# Nanobody variants against a Methylobacterium DUF6894 protein

The surface covered by this nanobody comprised one face of a helix, a short stretch of strand and neighbouring loops, mixing hydrophobic and charged side chains. It belonged to a DUF6894 domain-containing protein from Methylobacterium, possibly represented here by a single domain.

Target sequence: MPRFFIDTFDSIVAIDDVGCELPDEAAVREVVRKTLADMLGAEHKGRPAAQYRAEVRDEAGRSILTASVLIVIDKAPERKAAEASEQRGS

Starting nanobody: EVQLVESGGGLVQPGGSLTLSCAASGFSFSKSNLAWYRQAPGKKRELVAGVIFADYKSYMDSVKGRFTISRDNAKNSVYLQMNSLRAEDTAVYYCAASGFLFRGSSYWGQGTLVTVSS

Structure prediction before any mutation:
């Protein structure tokens, strides 16, 4: 079975030097999803936004896919705040 | 407060078998990567086998077909079944935990000695 290495990225970089043997890309995608879900659930409390990324490398060191999850938690805008959105384009 | 405690090492004849065990505590075992490493005197420590999540496993080439890693999340334990042992397998074997929760670091047990000698 091919071996894949799943590096993860948050405020730090964790390089996978163990790897795992996975039968196909569907299995790779499943492991990546579970990895990102666990990162999201492991808590970085106090941040209004967080992004977690995974990069999958093959045995030759080539990146074969990446995946990200972004969570943003904002307070609801005041009823007038929606009118200010036009300023972003400048 | 992370603890990894290996057991099951000993003296065995070539062609024999041993099962190593590692009992873990102080961290989220089911969300961690577990691995066995070994180090022979005067040599660099090398990865023997690893397992992540739903029992996805990896092995160094020289042990494929002879060694089997397994994990039991209910017992917070990881095992290495070693069959067809050779003199070259003589080493101190270490259990290690790694992954996102350890922020790029690994935690290691104290090791258990395996001696393969005729």
């Amino acid at each position: 079975m091919p071996r894949f290495f799943i590096d993860t990225f948050d405020s730090i970089v964790a390089i996978d030097d163990v790897g795992c043997e996975l039968p196909d890309e569907a299995a790779v995608r499943e492991v990546v999803r579970k990895t990102l879900a666990d990162m999201l659930g492991a808590e970085h409390k106090g941040r209004p936004a967080a992004q977690y990324r995974a990069e999958v490398r093959d045995e030759a060191g080539r990146s074969i896919l990446t995946a990200s999850v972004l969570i943003v938690i904002d307070k609801a805008p005041e009823r007038k705040a929606a009118e200010a959105s036009e300023q972003r384009g400048s | 407060e992370v603890q990894l405690v290996e057991s099951g090492g000993g003296l065995v004849q070539p062609g024999g078998s041993l099962t190593l065990s590692c009992a873990a505590s102080g961290f989220s075992f089911s969300k961690s990567n577990l691995a066995w490493y070994r180090q022979a005197p005067g040599k660099k420590r090398e990865l023997v086998a690893g397992v992540i999540f739903a029992d996805y496993k990896s092995y160094m080439d020289s042990v494929k077909g002879r060694f089997t890693i397994s994990r039991d999340n209910a017992k917070n334990s990881v095992y290495l079944q070693m069959n067809s042992l050779r003199a070259e397998d003589t080493a101190v074997y270490y259990c290690a935990a790694s992954g996102f929760l350890f922020r790029g670091s690994s935690y290691w047990g104290q090791g258990t000695l395996v001696t393969v000698s005729s």

All structures and mutation effects were computed predictions, not measurements. Residues are numbered sequentially along each chain, without an antibody numbering scheme, and all mutations are in the binder.

1. With G50A and Y59F in CDR2 and G104S in CDR3, the nanobody was predicted to bind more weakly than the starting design. Neither could be placed reliably on the target, so no contacts explained the loss.

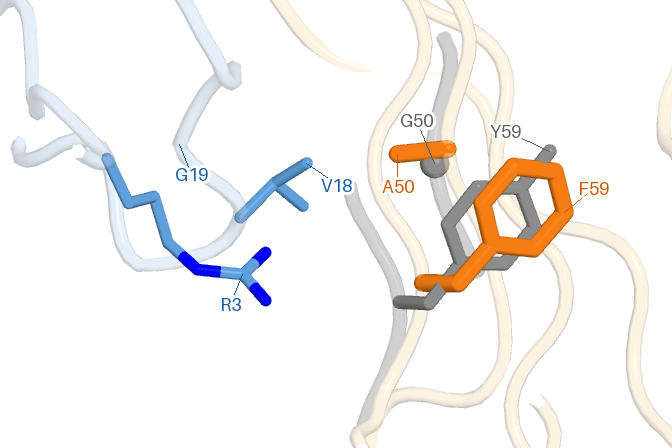
Y59F and G50A, with old side chains in gray, new ones in orange and target Arg3, Val18 and Gly19 in blue. The close-ups each come from a single predicted structure, whose polar contacts are dashed; a bond that most other predictions lack is treated as absent in the text.

2. A54F in CDR2 lowered predicted affinity relative to the start. It replaced a methyl group with a bulky aromatic side chain, but the binding mode remained too uncertain to suggest a cause.

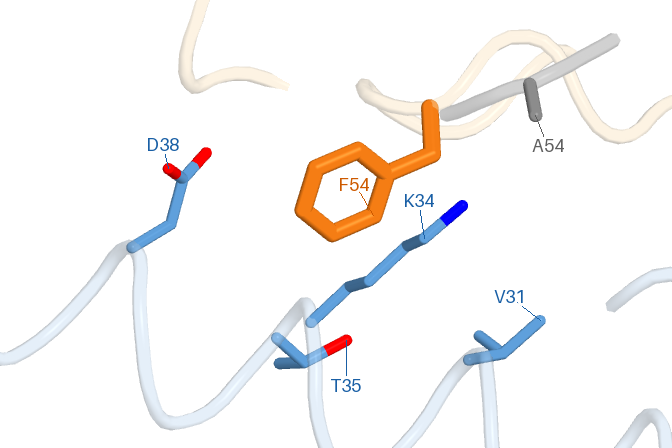
A54F with target Val31, Lys34, Thr35 and Asp38.

3. G99R in CDR3 left predicted affinity about the same. Adding this long, positively charged side chain was not enough to give the nanobody a defined position.

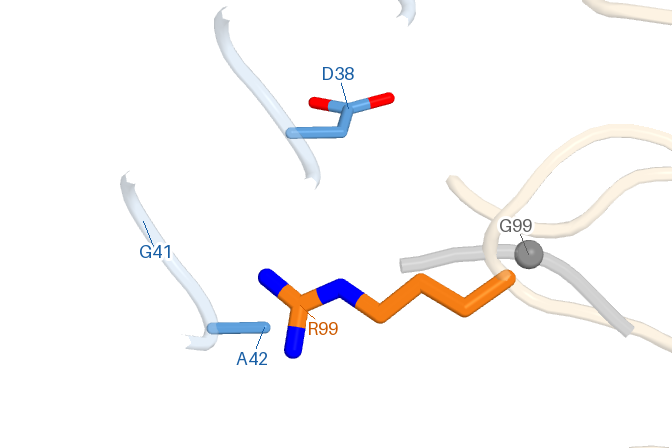
G99R with target Asp38, Gly41 and Ala42, the old binder overlaid on the new pose.

4. Y56I, K57S and S58G together were predicted to destabilize the complex. Three consecutive CDR2 residues became smaller, but there was no dependable structure from which to interpret the effect.

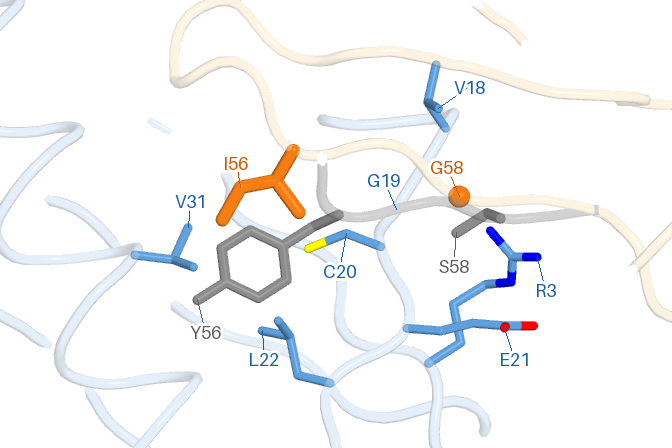
Y56I and S58G with target Arg3, Val18 to Leu22, and Val31.

5. F100R in CDR3 made little difference to predicted binding. Trading a ring for a charge left the placement unresolved, and the start remained the best design so far.

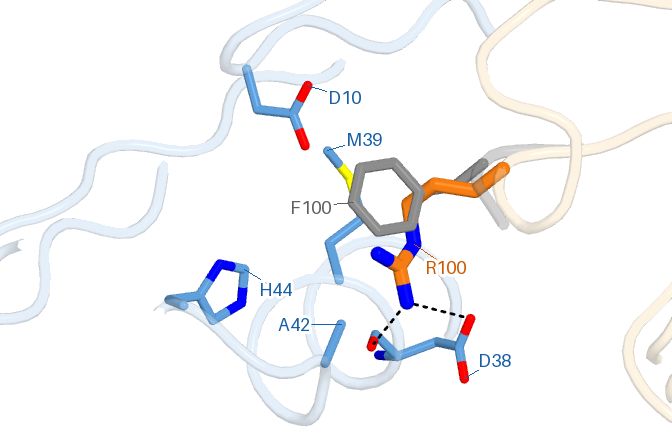
F100R with target Asp10, Asp38, Met39, Ala42 and His44.

6. The variant combining K31S, I52L and G99R was predicted to bind far more tightly. A defined interface emerged: binder Ser31 in CDR1 hydrogen-bonded through its backbone to target Lys34, binder Leu52 rested against target Cys20 and Val31, and binder Arg99 lay against target Asp38. Leucine plausibly suited the hydrophobic patch between loop and helix, and arginine the acidic aspartate. G99R had not helped alone, but this variant could not separate the three contributions. All three were carried forward.

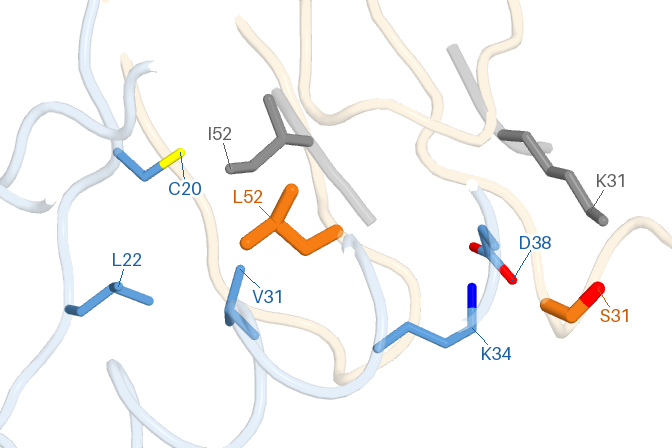
I52L and K31S with target Cys20, Leu22, Val31, Lys34 and Asp38.

7. L101I in CDR3 sharply reduced predicted affinity compared with the new best design so far. Binder Leu101 had packed against target Ile6, whereas isoleucine only grazed target Ile6, Asp16, Val31 and Thr35. The two side chains are equal in size, so moving the branch closer to the backbone probably spoiled the fit.

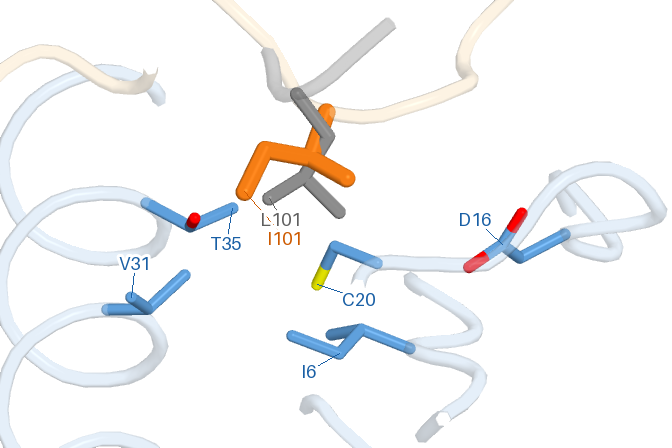
L101I with target Ile6, Asp16, Cys20, Val31 and Thr35.

8. S32Y in CDR1 was predicted to stabilize the complex and was kept. Neither serine nor tyrosine touched the target consistently, so direct contacts did not explain the gain.

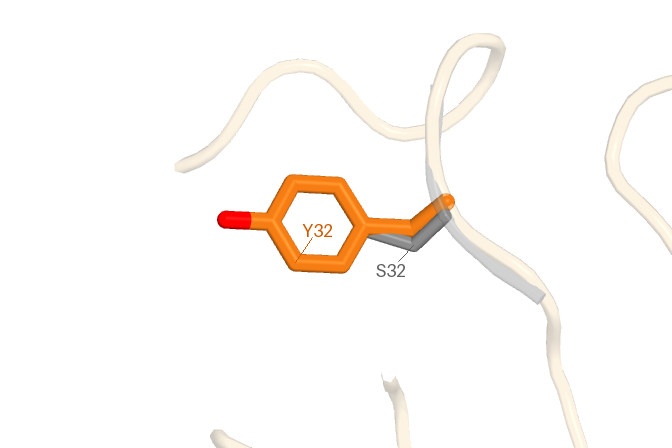
S32Y, with no target residue near enough to be drawn.

9. With F53L, K57F and R99Q, predicted affinity fell steeply. Binder Phe53 had covered target Glu30, Val31 and Lys34, while leucine merely brushed Lys34. Glutamine gave up the salt bridge between binder Arg99 and target Asp38, and binder Ser31 lost its hydrogen bond. Binder position 57 kept its backbone-to-backbone hydrogen bond with target Glu21. The losses along the helix were the likely cause, though no single mutation could be blamed.

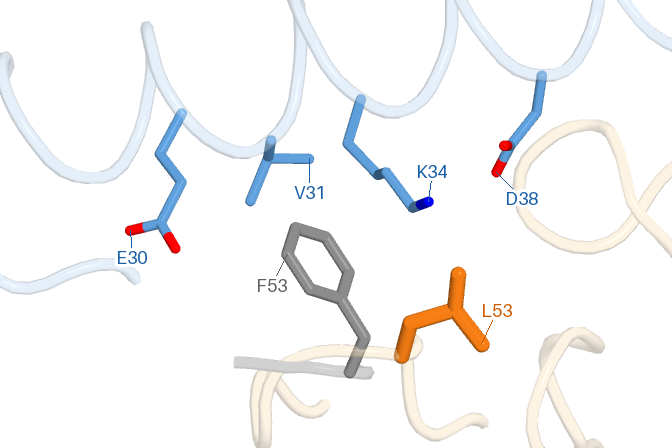
F53L with target Glu30, Val31, Lys34 and Asp38.

10. The variant carrying L52I, F100L and G104N was predicted to bind much more weakly. Binder Phe100 had contacted target Asp38 and Met39, but the smaller leucine retained only Met39. Binder position 52 still met target Cys20 and Val31, and position 104 had no lasting contact before or after. Reduced coverage of the helix may have contributed, but the effects could not be separated here.

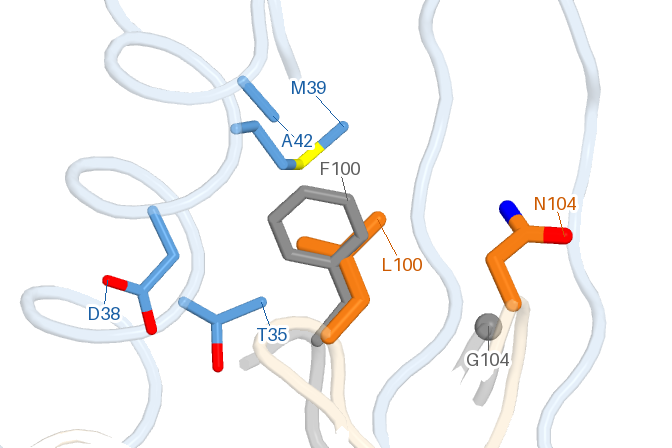
F100L and G104N with target Thr35, Asp38, Met39 and Ala42.

11. L52D, Y56L and R103K were predicted to destabilize the complex greatly, and the nanobody could no longer be placed reliably. Previously, binder Tyr56 had lain across target Leu22, Pro23, Ala27 and Val31. Binder Arg103 had touched target Ala14 and hydrogen-bonded to Thr8 and the Ile6 backbone. Disturbing either network could have been costly, as could putting a charged aspartate in the hydrophobic site of binder Leu52.

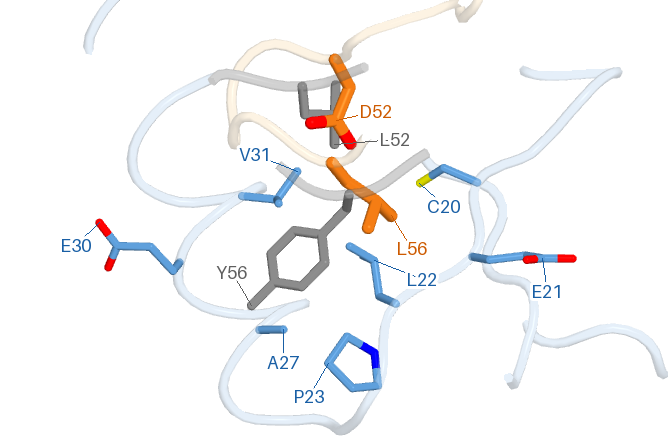
Y56L and L52D with target Cys20 to Pro23, Ala27, Glu30 and Val31.

12. S58T in CDR2 raised predicted affinity and became part of the best design so far. Binder Ser58 had hydrogen-bonded to the backbone of target Gly19. Threonine bonded to the backbone of target Glu21 instead and packed against Cys20 and Glu21. Its extra methyl group apparently improved the fit against this loop while the hydroxyl remained available for bonding.

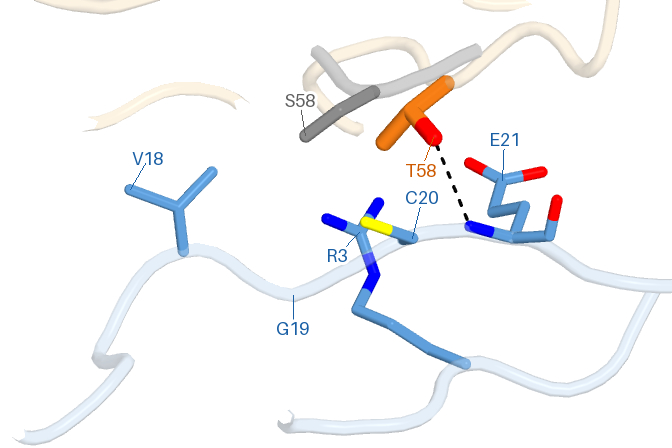
S58T with target Arg3 and Val18 to Glu21.

13. L52I alone, restoring the starting residue, caused a large fall in predicted affinity. Isoleucine still contacted target Cys20 and Val31, but binder Ser31, Phe53 and Phe102 lost their respective interactions with target Lys34, Glu30 and Cys20. A new contact between binder Leu47 and target Val18 did not compensate. The altered branching seemed to shift the wider interface, suggesting that I52L had been important in variant 6 and that reversing it could account for much of the loss in variant 10.

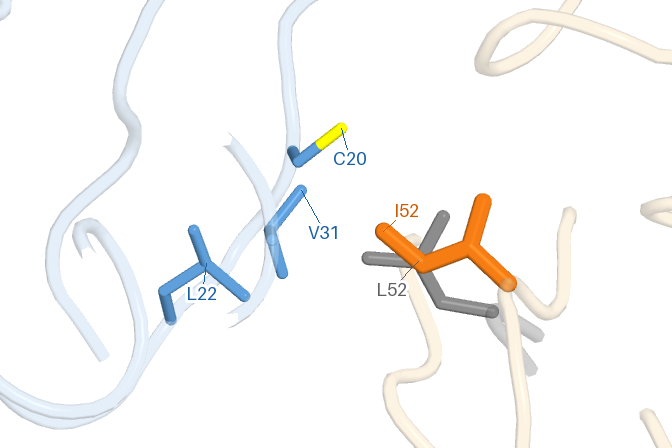
L52I with target Cys20, Leu22 and Val31.

14. Y56N was predicted to weaken binding greatly. Binder Tyr56 had spanned target Leu22, Pro23, Ala27 and Val31 and, in the best design so far, hydrogen-bonded to Glu30. Asparagine kept only the Leu22 contact and was probably too short and polar to cover this largely nonpolar patch.

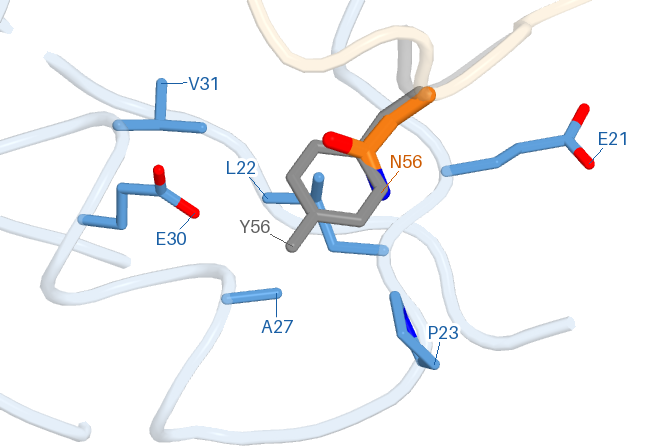
Y56N with target Glu21 to Pro23, Ala27, Glu30 and Val31.

15. A54N left predicted affinity essentially unchanged and was not kept. Binder Ala54 had scarcely reached target Glu30, whereas asparagine lay against it and formed a hydrogen bond. However, binder Tyr56 lost its own bond to Glu30 and its contact with target Val31, so the gains and losses appeared to cancel.

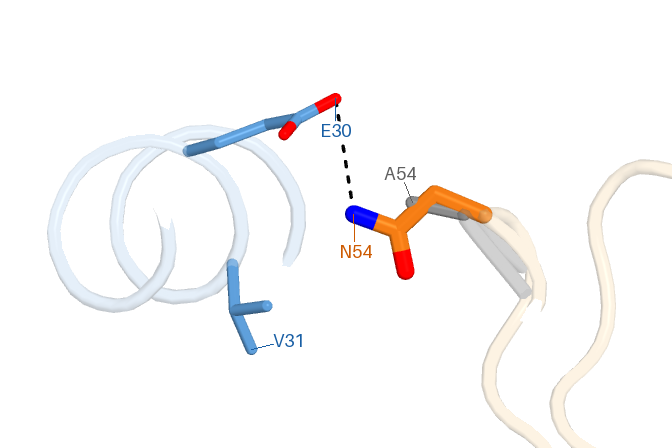
A54N with target Glu30 and Val31.

16. Predicted affinity dropped sharply with L52K, Y59H and F100N, and the binding mode became uncertain. Charged lysine and polar asparagine replaced the hydrophobic side chains that had met target Cys20, Val31 and Met39, a plausible source of the loss. Binder Tyr59 had bonded to target Arg3 and Glu21 through its backbone, leaving the role of that mutation less clear.

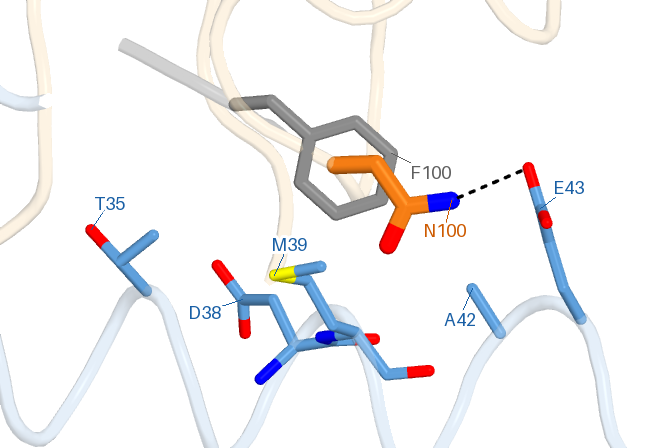
F100N with target Thr35, Asp38, Met39, Ala42 and Glu43.

17. F53I, F102Y and R103S together were predicted to destabilize the complex severely. Binder Ile53 only skimmed target Lys34 and Asp38, giving up the ring's broad helix contact. Binder Ser103 hydrogen-bonded to target Asp16 and Asp17 in place of arginine's partners, Ile6 and Thr8. The binder's Ser31 hydrogen bond and Arg99 packing also disappeared. Binder Tyr102 retained target Cys20 and, like binder Leu47, gained contact with target Val18. These loop contacts apparently could not replace those on the helix and strand, though the individual effects remained unknown.

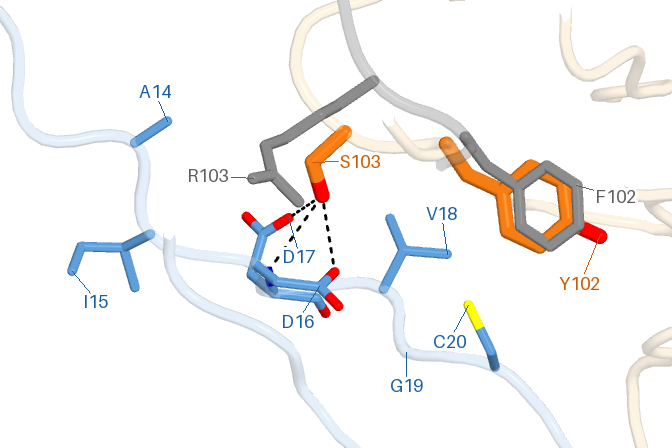
R103S and F102Y with target Ala14 to Cys20.

The best design overall was variant 12, carrying K31S, S32Y, I52L, S58T and G99R. It had a confidently modelled interface and was predicted to bind far more tightly than the start.

Final nanobody: EVQLVESGGGLVQPGGSLTLSCAASGFSFSSYNLAWYRQAPGKKRELVAGVLFADYKTYMDSVKGRFTISRDNAKNSVYLQMNSLRAEDTAVYYCAASRFLFRGSSYWGQGTLVTVSS

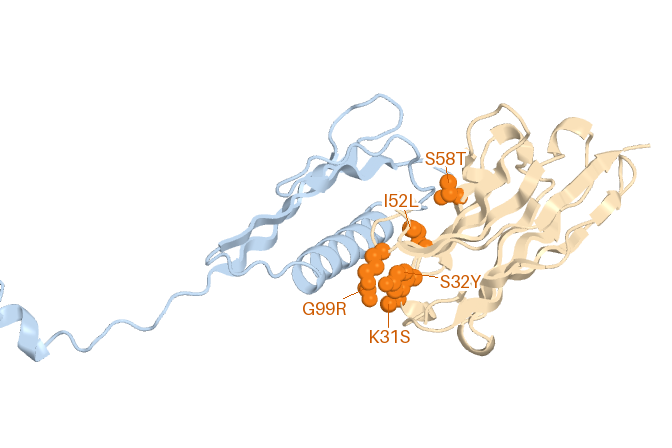
The final complex, with the target in pale blue, the binder in pale orange and side chains that differ from the start as orange spheres.

The predictions favored a binder with closely fitted hydrophobic side chains at the centre of the site: leucine at position 52 against target Cys20 and Val31, and leucine at 101 against target Ile6 and Cys20. Single mutations also supported tyrosine at 56 to span the target's loop and helix, threonine at 58 against target Cys20 and Glu21, and tyrosine at 32, for reasons the contacts did not reveal.

Evidence from combined mutations, and therefore less certain, favored binder Phe53 and Phe100 along the helix, Arg99 for a salt bridge with target Asp38, and Arg103 for hydrogen bonds to the strand. The changes to avoid were isoleucine at 52 or 101, a short polar residue at 56 and, probably, charge at 52 or smaller side chains at 53 and 100. An added hydrogen bond brought no predicted benefit when existing contacts were lost in exchange.